# A nanobody against nucleoside 2-deoxyribosyltransferase

A tyrosine on the target lies within reach of the nanobody's CDR1, CDR3 and framework at once. To one side runs a helix that meets CDR3, and to the other a polar loop that meets CDR2. The target is a nucleoside 2-deoxyribosyltransferase from candidate phyla bacteria. All complexes here are computer models, and the binding outcomes drawn from them are predictions rather than measurements.

Target: MPTIAICSSADFYEQVNEIADQLTELGYTPIVPHTAKVMKESGDYEVSHYKTWFDNADNYNKKAELMTKHFKEIEKSDSILVVNEAKHGIPNYIGPNVLMEMAIAFYLGKPIYILNELPENSAFEEELKGFMPTVLGGQLEAIQ

Starting nanobody: EVQLVESGGGLVQAGGSLRLSCVASGITVEDDHLAWYRQPPGNERDWVATIEGSTILYADSVKGRFTVSRDNAKNTLYLQMNSLEPEDTATYYCWDFWNIIWGQGTLVTVSS

Here is the predicted structure of the unmutated complex.
Amino acid sequence: MPTIAICSSADFYEQVNEIADQLTELGYTPIVPHTAKVMKESGDYEVSHYKTWFDNADNYNKKAELMTKHFKEIEKSDSILVVNEAKHGIPNYIGPNVLMEMAIAFYLGKPIYILNELPENSAFEEELKGFMPTVLGGQLEAIQ
Amino acid sequence: EVQLVESGGGLVQAGGSLRLSCVASGITVEDDHLAWYRQPPGNERDWVATIEGSTILYADSVKGRFTVSRDNAKNTLYLQMNSLEPEDTATYYCWDFWNIIWGQGTLVTVSS
């Protein structure tokens, strides 16, 4: 079964878990970020309850561990799916962590799917277009 | 095998204090990302506090009354609960972020 690593702002992790179920029904093996799995089991989708590194430089080692874990998951997957919903009134949001994950997928020659349209007026517009992602228009069935 | 075992729950009068313990095995409490959650009777589980390294985050409803600490020699996480209110009545759970595992819980009942 083709594997798809899901890349998303943590703000969308409840939606990510729902999308993972849909991908499974479509015959894919989704890989969700560790914190999304934690949130599903805890029932607690408040991001601020999990981010410990803002107030303590030593805890950035833990952020690095999470980043490394997900980069390795992307490396082992067949493709990635970017989940880009609205964040604080900004539609189709893609933040710096997801940009780095897209860059890794791009460098490794892995197909990049984006659920919604590319964000307009993004600081990353040139990079996002340069990755040449496939825009799904909200339809997971469009994944090839 | 990772295990978390909570203890120290009981019946206490409002305004009282209680200290909960979470004894861990299979992990090192000092190095882990742990949390306290509570589930009031008939209600959803609520977040209480998170600890990782020297960082501790608290829910607004418990700030100034509850304190998280640990004893690394005993591999134990503590929740010191002061100025208890009837709204603090719940089963309290220890939670491990990395292994995604709960303890069995310990019941705290605060009478008015």
């Amino acid at each position: 079964m083709p594997t798809i690593a899901i890349c998303s702002s943590a703000d969308f992790y409840e939606q990510v878990n729902e999308i993972a179920d849909q991908l499974t029904e479509l015959g894919y093996t989704p890989i969700v970020p560790h914190t999304a799995k934690v949130m599903k089991e805890s029932g607690d989708y408040e991001v601020s309850h999990y981010k410990t590194w803002f107030d303590n430089a030593d805890n950035y080692n833990k952020k690095a561990e999470l980043m490394t874990k997900h980069f390795k998951e992307i490396e082992k997957s067949d493709s990635i799916l970017v989940v880009n919903e609205a964040k604080h009134g900004i539609p189709n949001y893609i933040g710096p962590n997801v940009l780095m994950e897209m860059a890794i997928a791009f460098y490794l020659g892995k197909p990049i799917y984006i659920l919604n349209e590319l964000p307009e007026n993004s600081a990353f517009e040139e990079e996002l277009k340069g990755f040449m992602p496939t825009v799904l228009g909200g339809q997971l069935e469009a994944i090839q | 095998e990772v295990q978390l075992v909570e203890s120290g729950g009981g019946l206490v009068q409002a305004g009282g204090s209680l200290r909960l313990s979470c004894v861990a095995s299979g992990i090192t409490v000092e190095d882990d990302h742990l949390a306290w959650y509570r589930q009031p009777p008939g209600n959803e589980r609520d977040w209480v506090a998170t600890i990782e390294g020297s960082t501790i985050l608290y829910a607004d409803s418990v700030k100034g009354r509850f304190t998280v600490s640990r004893d690394n020699a005993k591999n134990t996480l503590y929740l010191q609960m002061n100025s208890l209110e009837p709204e603090d009545t719940a089963t309290y759970y220890c939670w491990d972020f990395w292994n995604i595992i709960w303890g069995q819980g310990t019941l705290v009942t605060v009478s008015s």

Numbering is sequential along each chain, not by an antibody scheme. Substitutions are always in the nanobody, and each variant is built on and compared with the current lead, initially the starting design.

## CDR1 and CDR2 at the polar loop

G53Y replaces a CDR2 glycine that only grazes target N59. The variant is predicted to impair binding. The tyrosine rests against target N59 and K62, so the contacts do not explain the loss; the larger residue may strain the CDR2 turn.

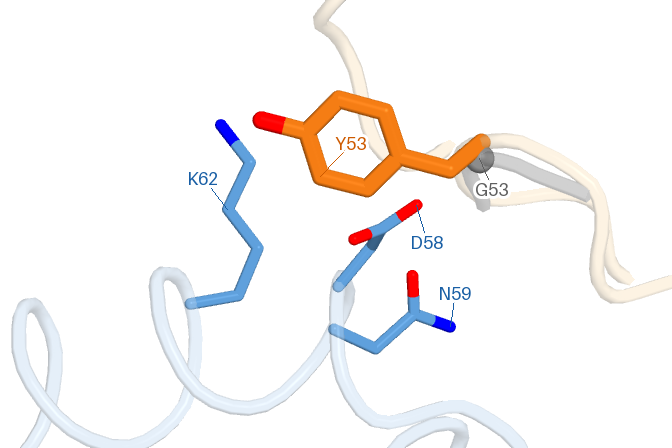
G53Y near target D58, N59 and K62, with the old side chain gray, the new one orange and target residues blue. Each close-up shows one of several predicted models, with close polar atoms joined by dashes; the description keeps to bonds found in a majority of the models.

H33F/E52S changes a CDR1 histidine lying against target Y50 and a CDR2 glutamate that hydrogen-bonds to target T52 and touches K62. Together they are predicted to impair binding. The phenylalanine contacts target Y50 and T52, while the serine keeps a backbone bond to N59 but lacks the bond to T52. That missing bond may matter, though neither substitution is isolated.

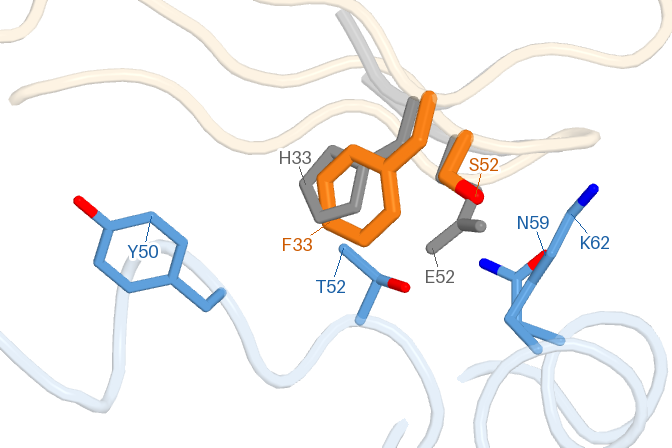
H33F/E52S with target Y50, T52, N59 and K62.

## CDR3 along the helix

E52T/I100Y alters the same glutamate and a CDR3 isoleucine that nestles among target H34, K37, V38 and E41. This pair is predicted to impair binding severely. No reliable pose emerges, leaving no new contacts to interpret.

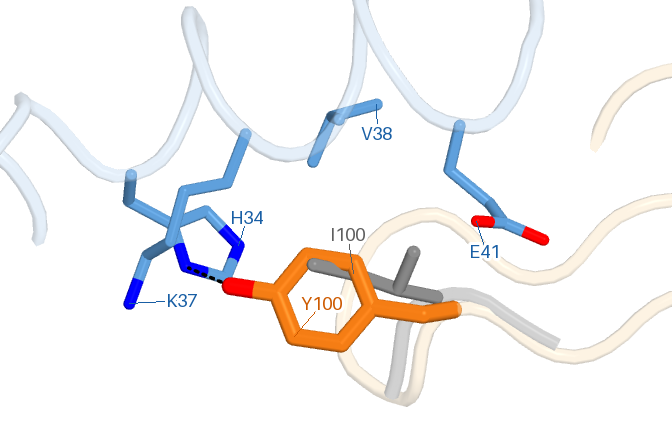
I100Y with target H34, K37, V38 and E41.

I100H changes that helix-facing isoleucine alone. It is predicted to impair binding sharply, again without a credible pose. A flat, polar ring is probably a poor substitute for a branched hydrocarbon against target V38 and the nonpolar stems of K37 and E41.

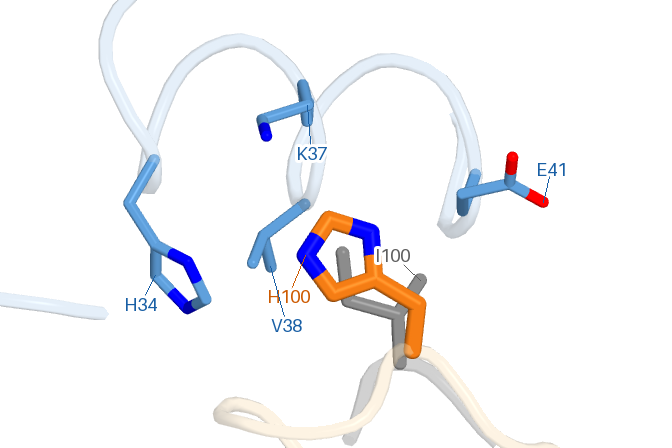
I100H with target H34, K37, V38 and E41.

F97Y adds a hydroxyl to a CDR3 ring that contacts target H34, T35, V38, Y50 and L66. The substitution is predicted to improve binding. Tyrosine preserves those contacts and the backbone bond to target H34, and adds a hydrogen bond to T35, the likely source of the gain. This variant becomes the current lead.

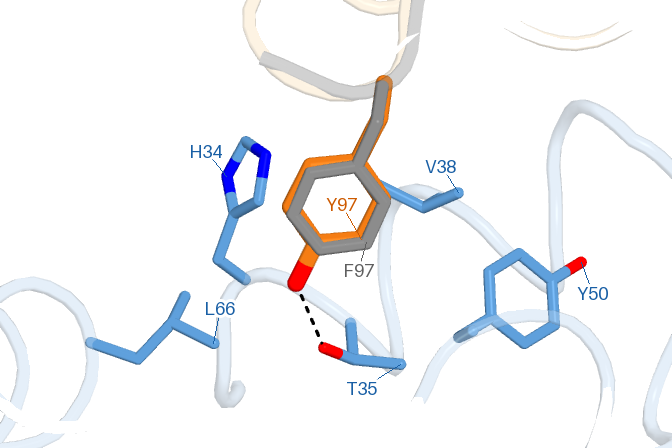
F97Y with target H34, T35, V38, Y50 and L66.

## Across the helix and the loop

G53T/I100M replaces the glycine beside target N59 and the isoleucine on the helix. The combination is predicted to impair binding. The threonine hydrogen-bonds to target N56 and N59, but the methionine misses H34. Nanobody T55 also loses a bond to the backbone of target T52, and nanobody Y97 no longer packs against target T35. These losses may outweigh the new bonds.

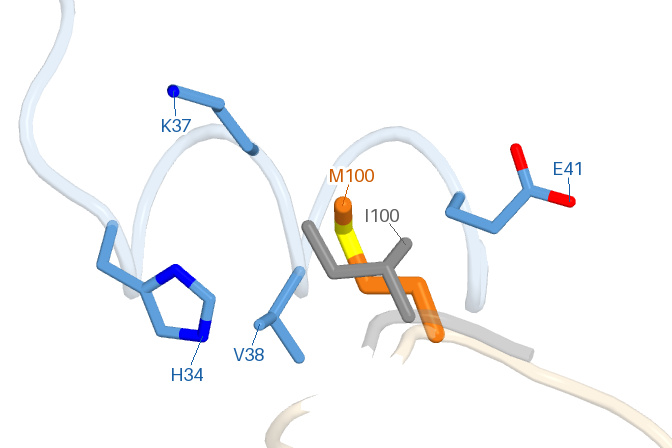
I100M with target H34, K37, V38 and E41.

E52D/Y97T shortens the glutamate bonded to target T52 and removes the ring lying between the helix and target Y50. The pair is predicted to improve binding. The aspartate hydrogen-bonds to both target T52 and N59, while the threonine touches only Y50. Nanobody W98 takes over the backbone bond to target H34 and the contact with T35. Nanobody H33 now bonds to the backbone of target Y50, although nanobody T55 loses hydrogen bonds. The interface seems to resettle around the smaller side chains, and neither can take sole credit. Both carry forward in the current lead.

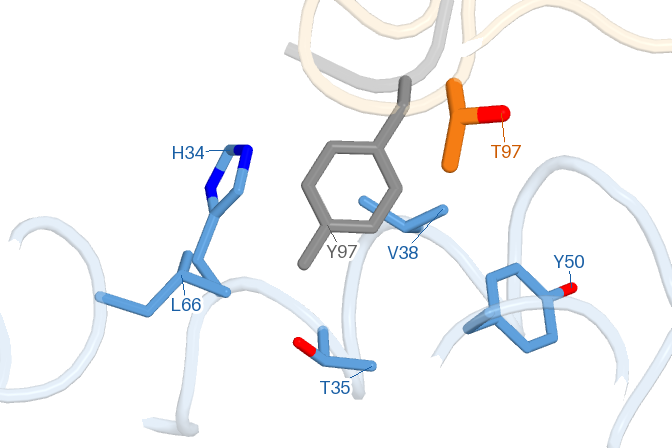
Y97T with target H34, T35, V38, Y50 and L66.

W95K replaces a CDR3 tryptophan now resting on target E41 and S42. It is predicted to impair binding. The lysine forms a salt bridge with target E41, but the ring's packing disappears and nanobody I100 loses touch with target H34. An ion pair that competes with water probably cannot repay the loss of a broad aromatic surface.

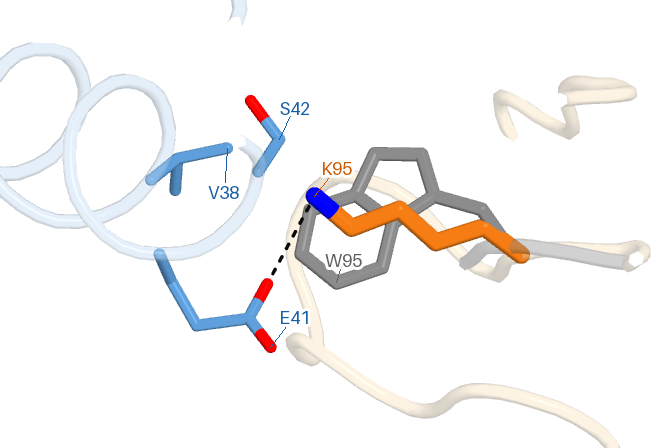
W95K with target V38, E41 and S42.

T50G/I100F removes a CDR2 threonine bonded to the backbone of target H49 and puts a ring in place of the helix-facing isoleucine. The variant is predicted to impair binding greatly, and its pose is unresolved. This fits the poor showing of other rings at nanobody position 100, but the glycine could also contribute.

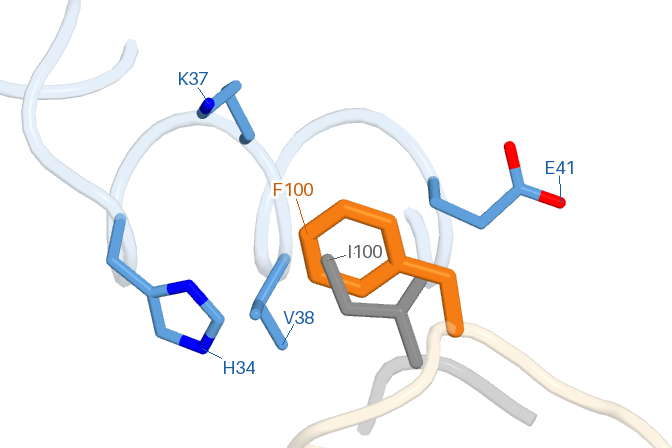
I100F with target H34, K37, V38 and E41.

H33F/T97L changes the histidine bonded to the backbone of target Y50 and the threonine touching that same tyrosine. These substitutions are predicted to impair binding. The phenylalanine contacts target Y50 and K62 but cannot make the histidine's bond, and the leucine's backbone bonds to target H34. Nanobody Y37 gains a bond to target Y50, yet nanobody D52 loses one to target N59 and nanobody W98 leaves target T35. The pair seems to undo part of the lead's arrangement.

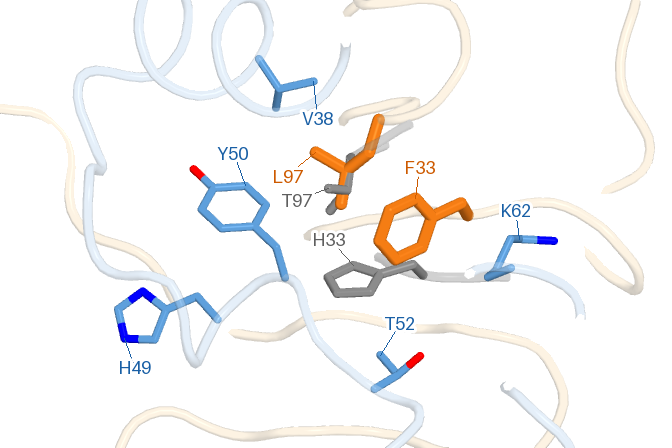
H33F/T97L with target V38, H49, Y50, T52 and K62.

## CDR2 and its neighbors

S54N replaces a CDR2 serine that hydrogen-bonds to target N56. It is predicted to leave binding essentially unchanged, so the current lead stays. The asparagine only brushes target N56, while nanobody H33 gains a bond to the backbone of target H49. Either the serine's bond is worth little or the two changes offset each other.

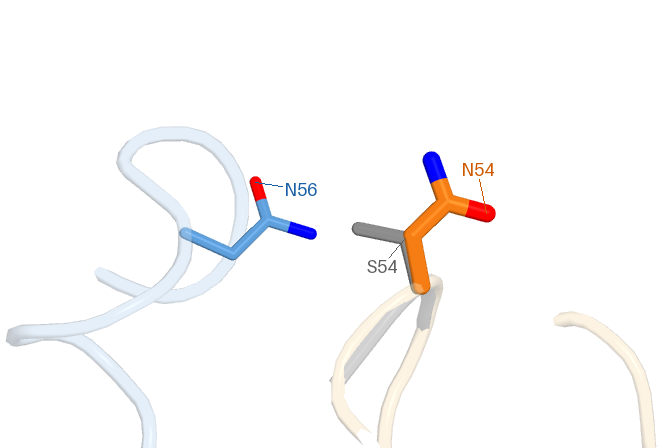
S54N with target N56.

S54D/T97L alters that serine along with the threonine against target Y50. The pair is predicted to impair binding severely, and no dependable pose is found. The added negative charge may be unwelcome near target D55, but the leucine's share is unknown.

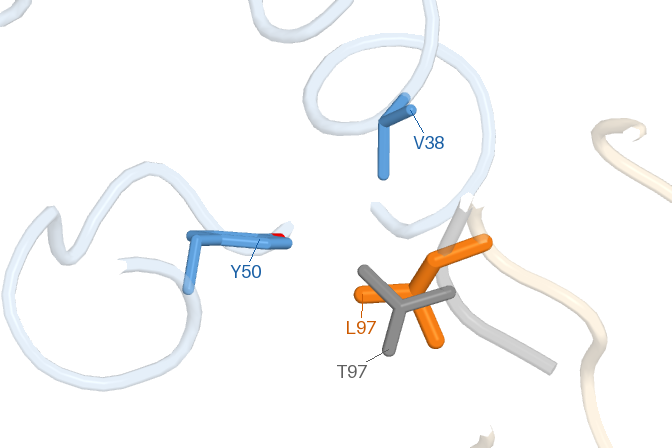
T97L with target V38 and Y50.

T50G/D52G strips away the CDR2 side chains that bond to the backbone of target H49 and to target T52 and N59. It is predicted to impair binding heavily. The model settles on no clear pose; glycines would plausibly both remove polar anchors and loosen CDR2.

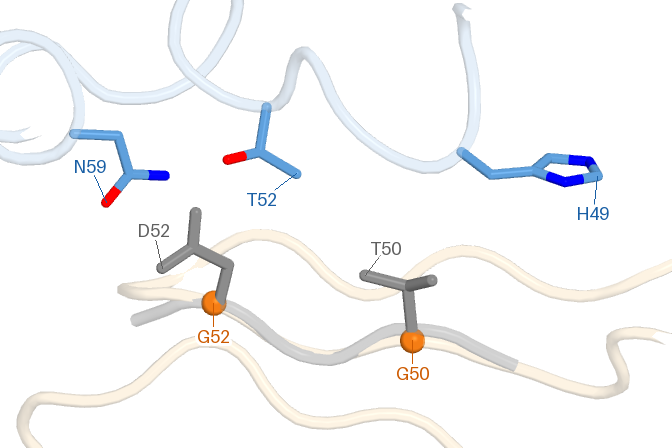
T50G/D52G laid onto the earlier design's pose, with target H49, T52 and N59.

H33Y/T55E replaces the histidine bonded to the backbone of target Y50 and a CDR2 threonine resting on target T52. This variant is predicted to impair binding greatly. The new tyrosine keeps the bond to target Y50, but the glutamate lies against target T52, D55 and N56, close to the like charge of D55. Repulsion is a likely cause, though CDR3 shifts too, with nanobody W98 losing target T35 and V38.

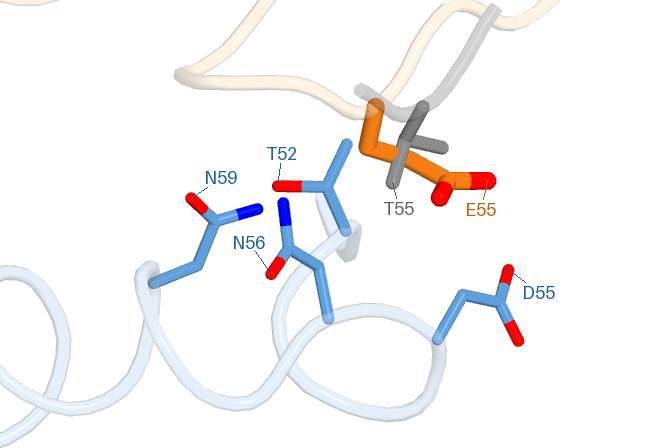
T55E with target T52, D55, N56 and N59.

H33T/D52R changes the same histidine and the aspartate bonded to target T52 and N59. Together they are predicted to impair binding drastically, with no trustworthy pose. Threonine may be too short to reach the target backbone, and arginine brings bulk and positive charge near target K62, but their effects cannot be separated.

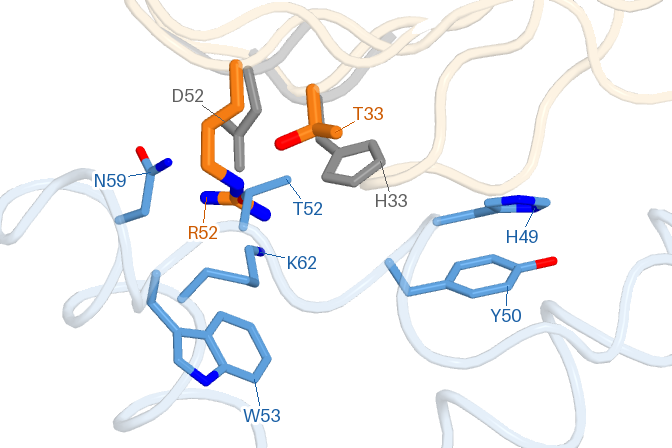
H33T/D52R laid onto the earlier design's pose, with target H49, Y50, T52, W53, N59 and K62.

L57K replaces a CDR2 leucine that makes only glancing contact with target S48 and T52. The substitution is predicted to improve binding. The lysine hydrogen-bonds to the backbone of target S48 and forms a salt bridge with D55, while the bond to the backbone of target H49 passes from nanobody T50 to H33. Unlike W95K, this lysine gains an ion pair with little packing to give up, which probably explains the benefit. It joins the current lead.

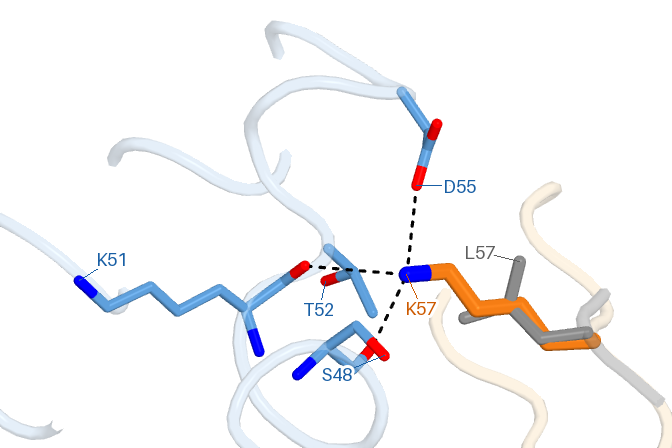
L57K with target S48, K51, T52 and D55.

## The assembled interface

The best design overall carries E52D/L57K/F97T relative to the start. It is predicted to improve binding greatly over the starting nanobody, and its interface is modeled with confidence.

Final nanobody: EVQLVESGGGLVQAGGSLRLSCVASGITVEDDHLAWYRQPPGNERDWVATIDGSTIKYADSVKGRFTVSRDNAKNTLYLQMNSLEPEDTATYYCWDTWNIIWGQGTLVTVSS

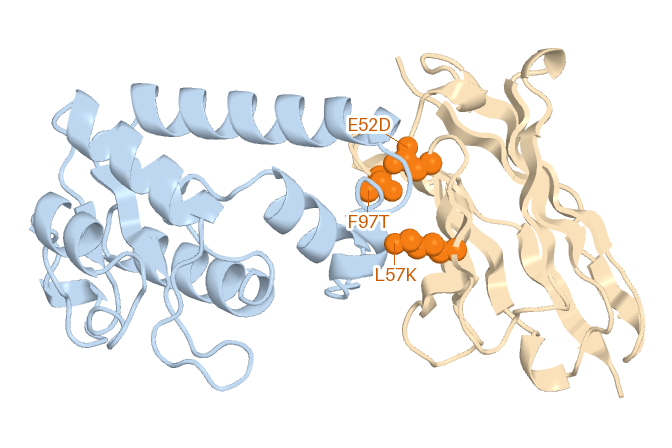
The whole final complex, target pale blue and nanobody pale orange, with side chains that differ from the start as orange spheres.

## What the target wants

Along the target helix from H34 to S42, the predictions favor nonpolar packing from nanobody W95, W98 and I100. Isoleucine is the preferred residue at 100: histidine alone is very costly, and every paired replacement also fares worse. At 97, tyrosine improves on phenylalanine, but a small threonine works alongside D52, with W98 covering target T35, V38, Y50 and L66. Framework Y37, W47 and W102 meet target D44, H49 and E41/S42, respectively, though they remain untested.

Around the target loop, the predictions favor well-placed polar groups: nanobody H33 for the backbone of target H49 and Y50, nanobody D52 for target T52 and N59, and nanobody K57 for target S48 and D55. The evidence for H33 and D52 comes only from paired substitutions. Nanobody position 54 accepts serine or asparagine.

The predictions argue against tyrosine at nanobody position 53 and against trading W95 for a salt bridge. Less certainly, since these come paired, they also disfavor acids at 54 or 55, glycine at 50 or 52, arginine at 52 and leucine at 97.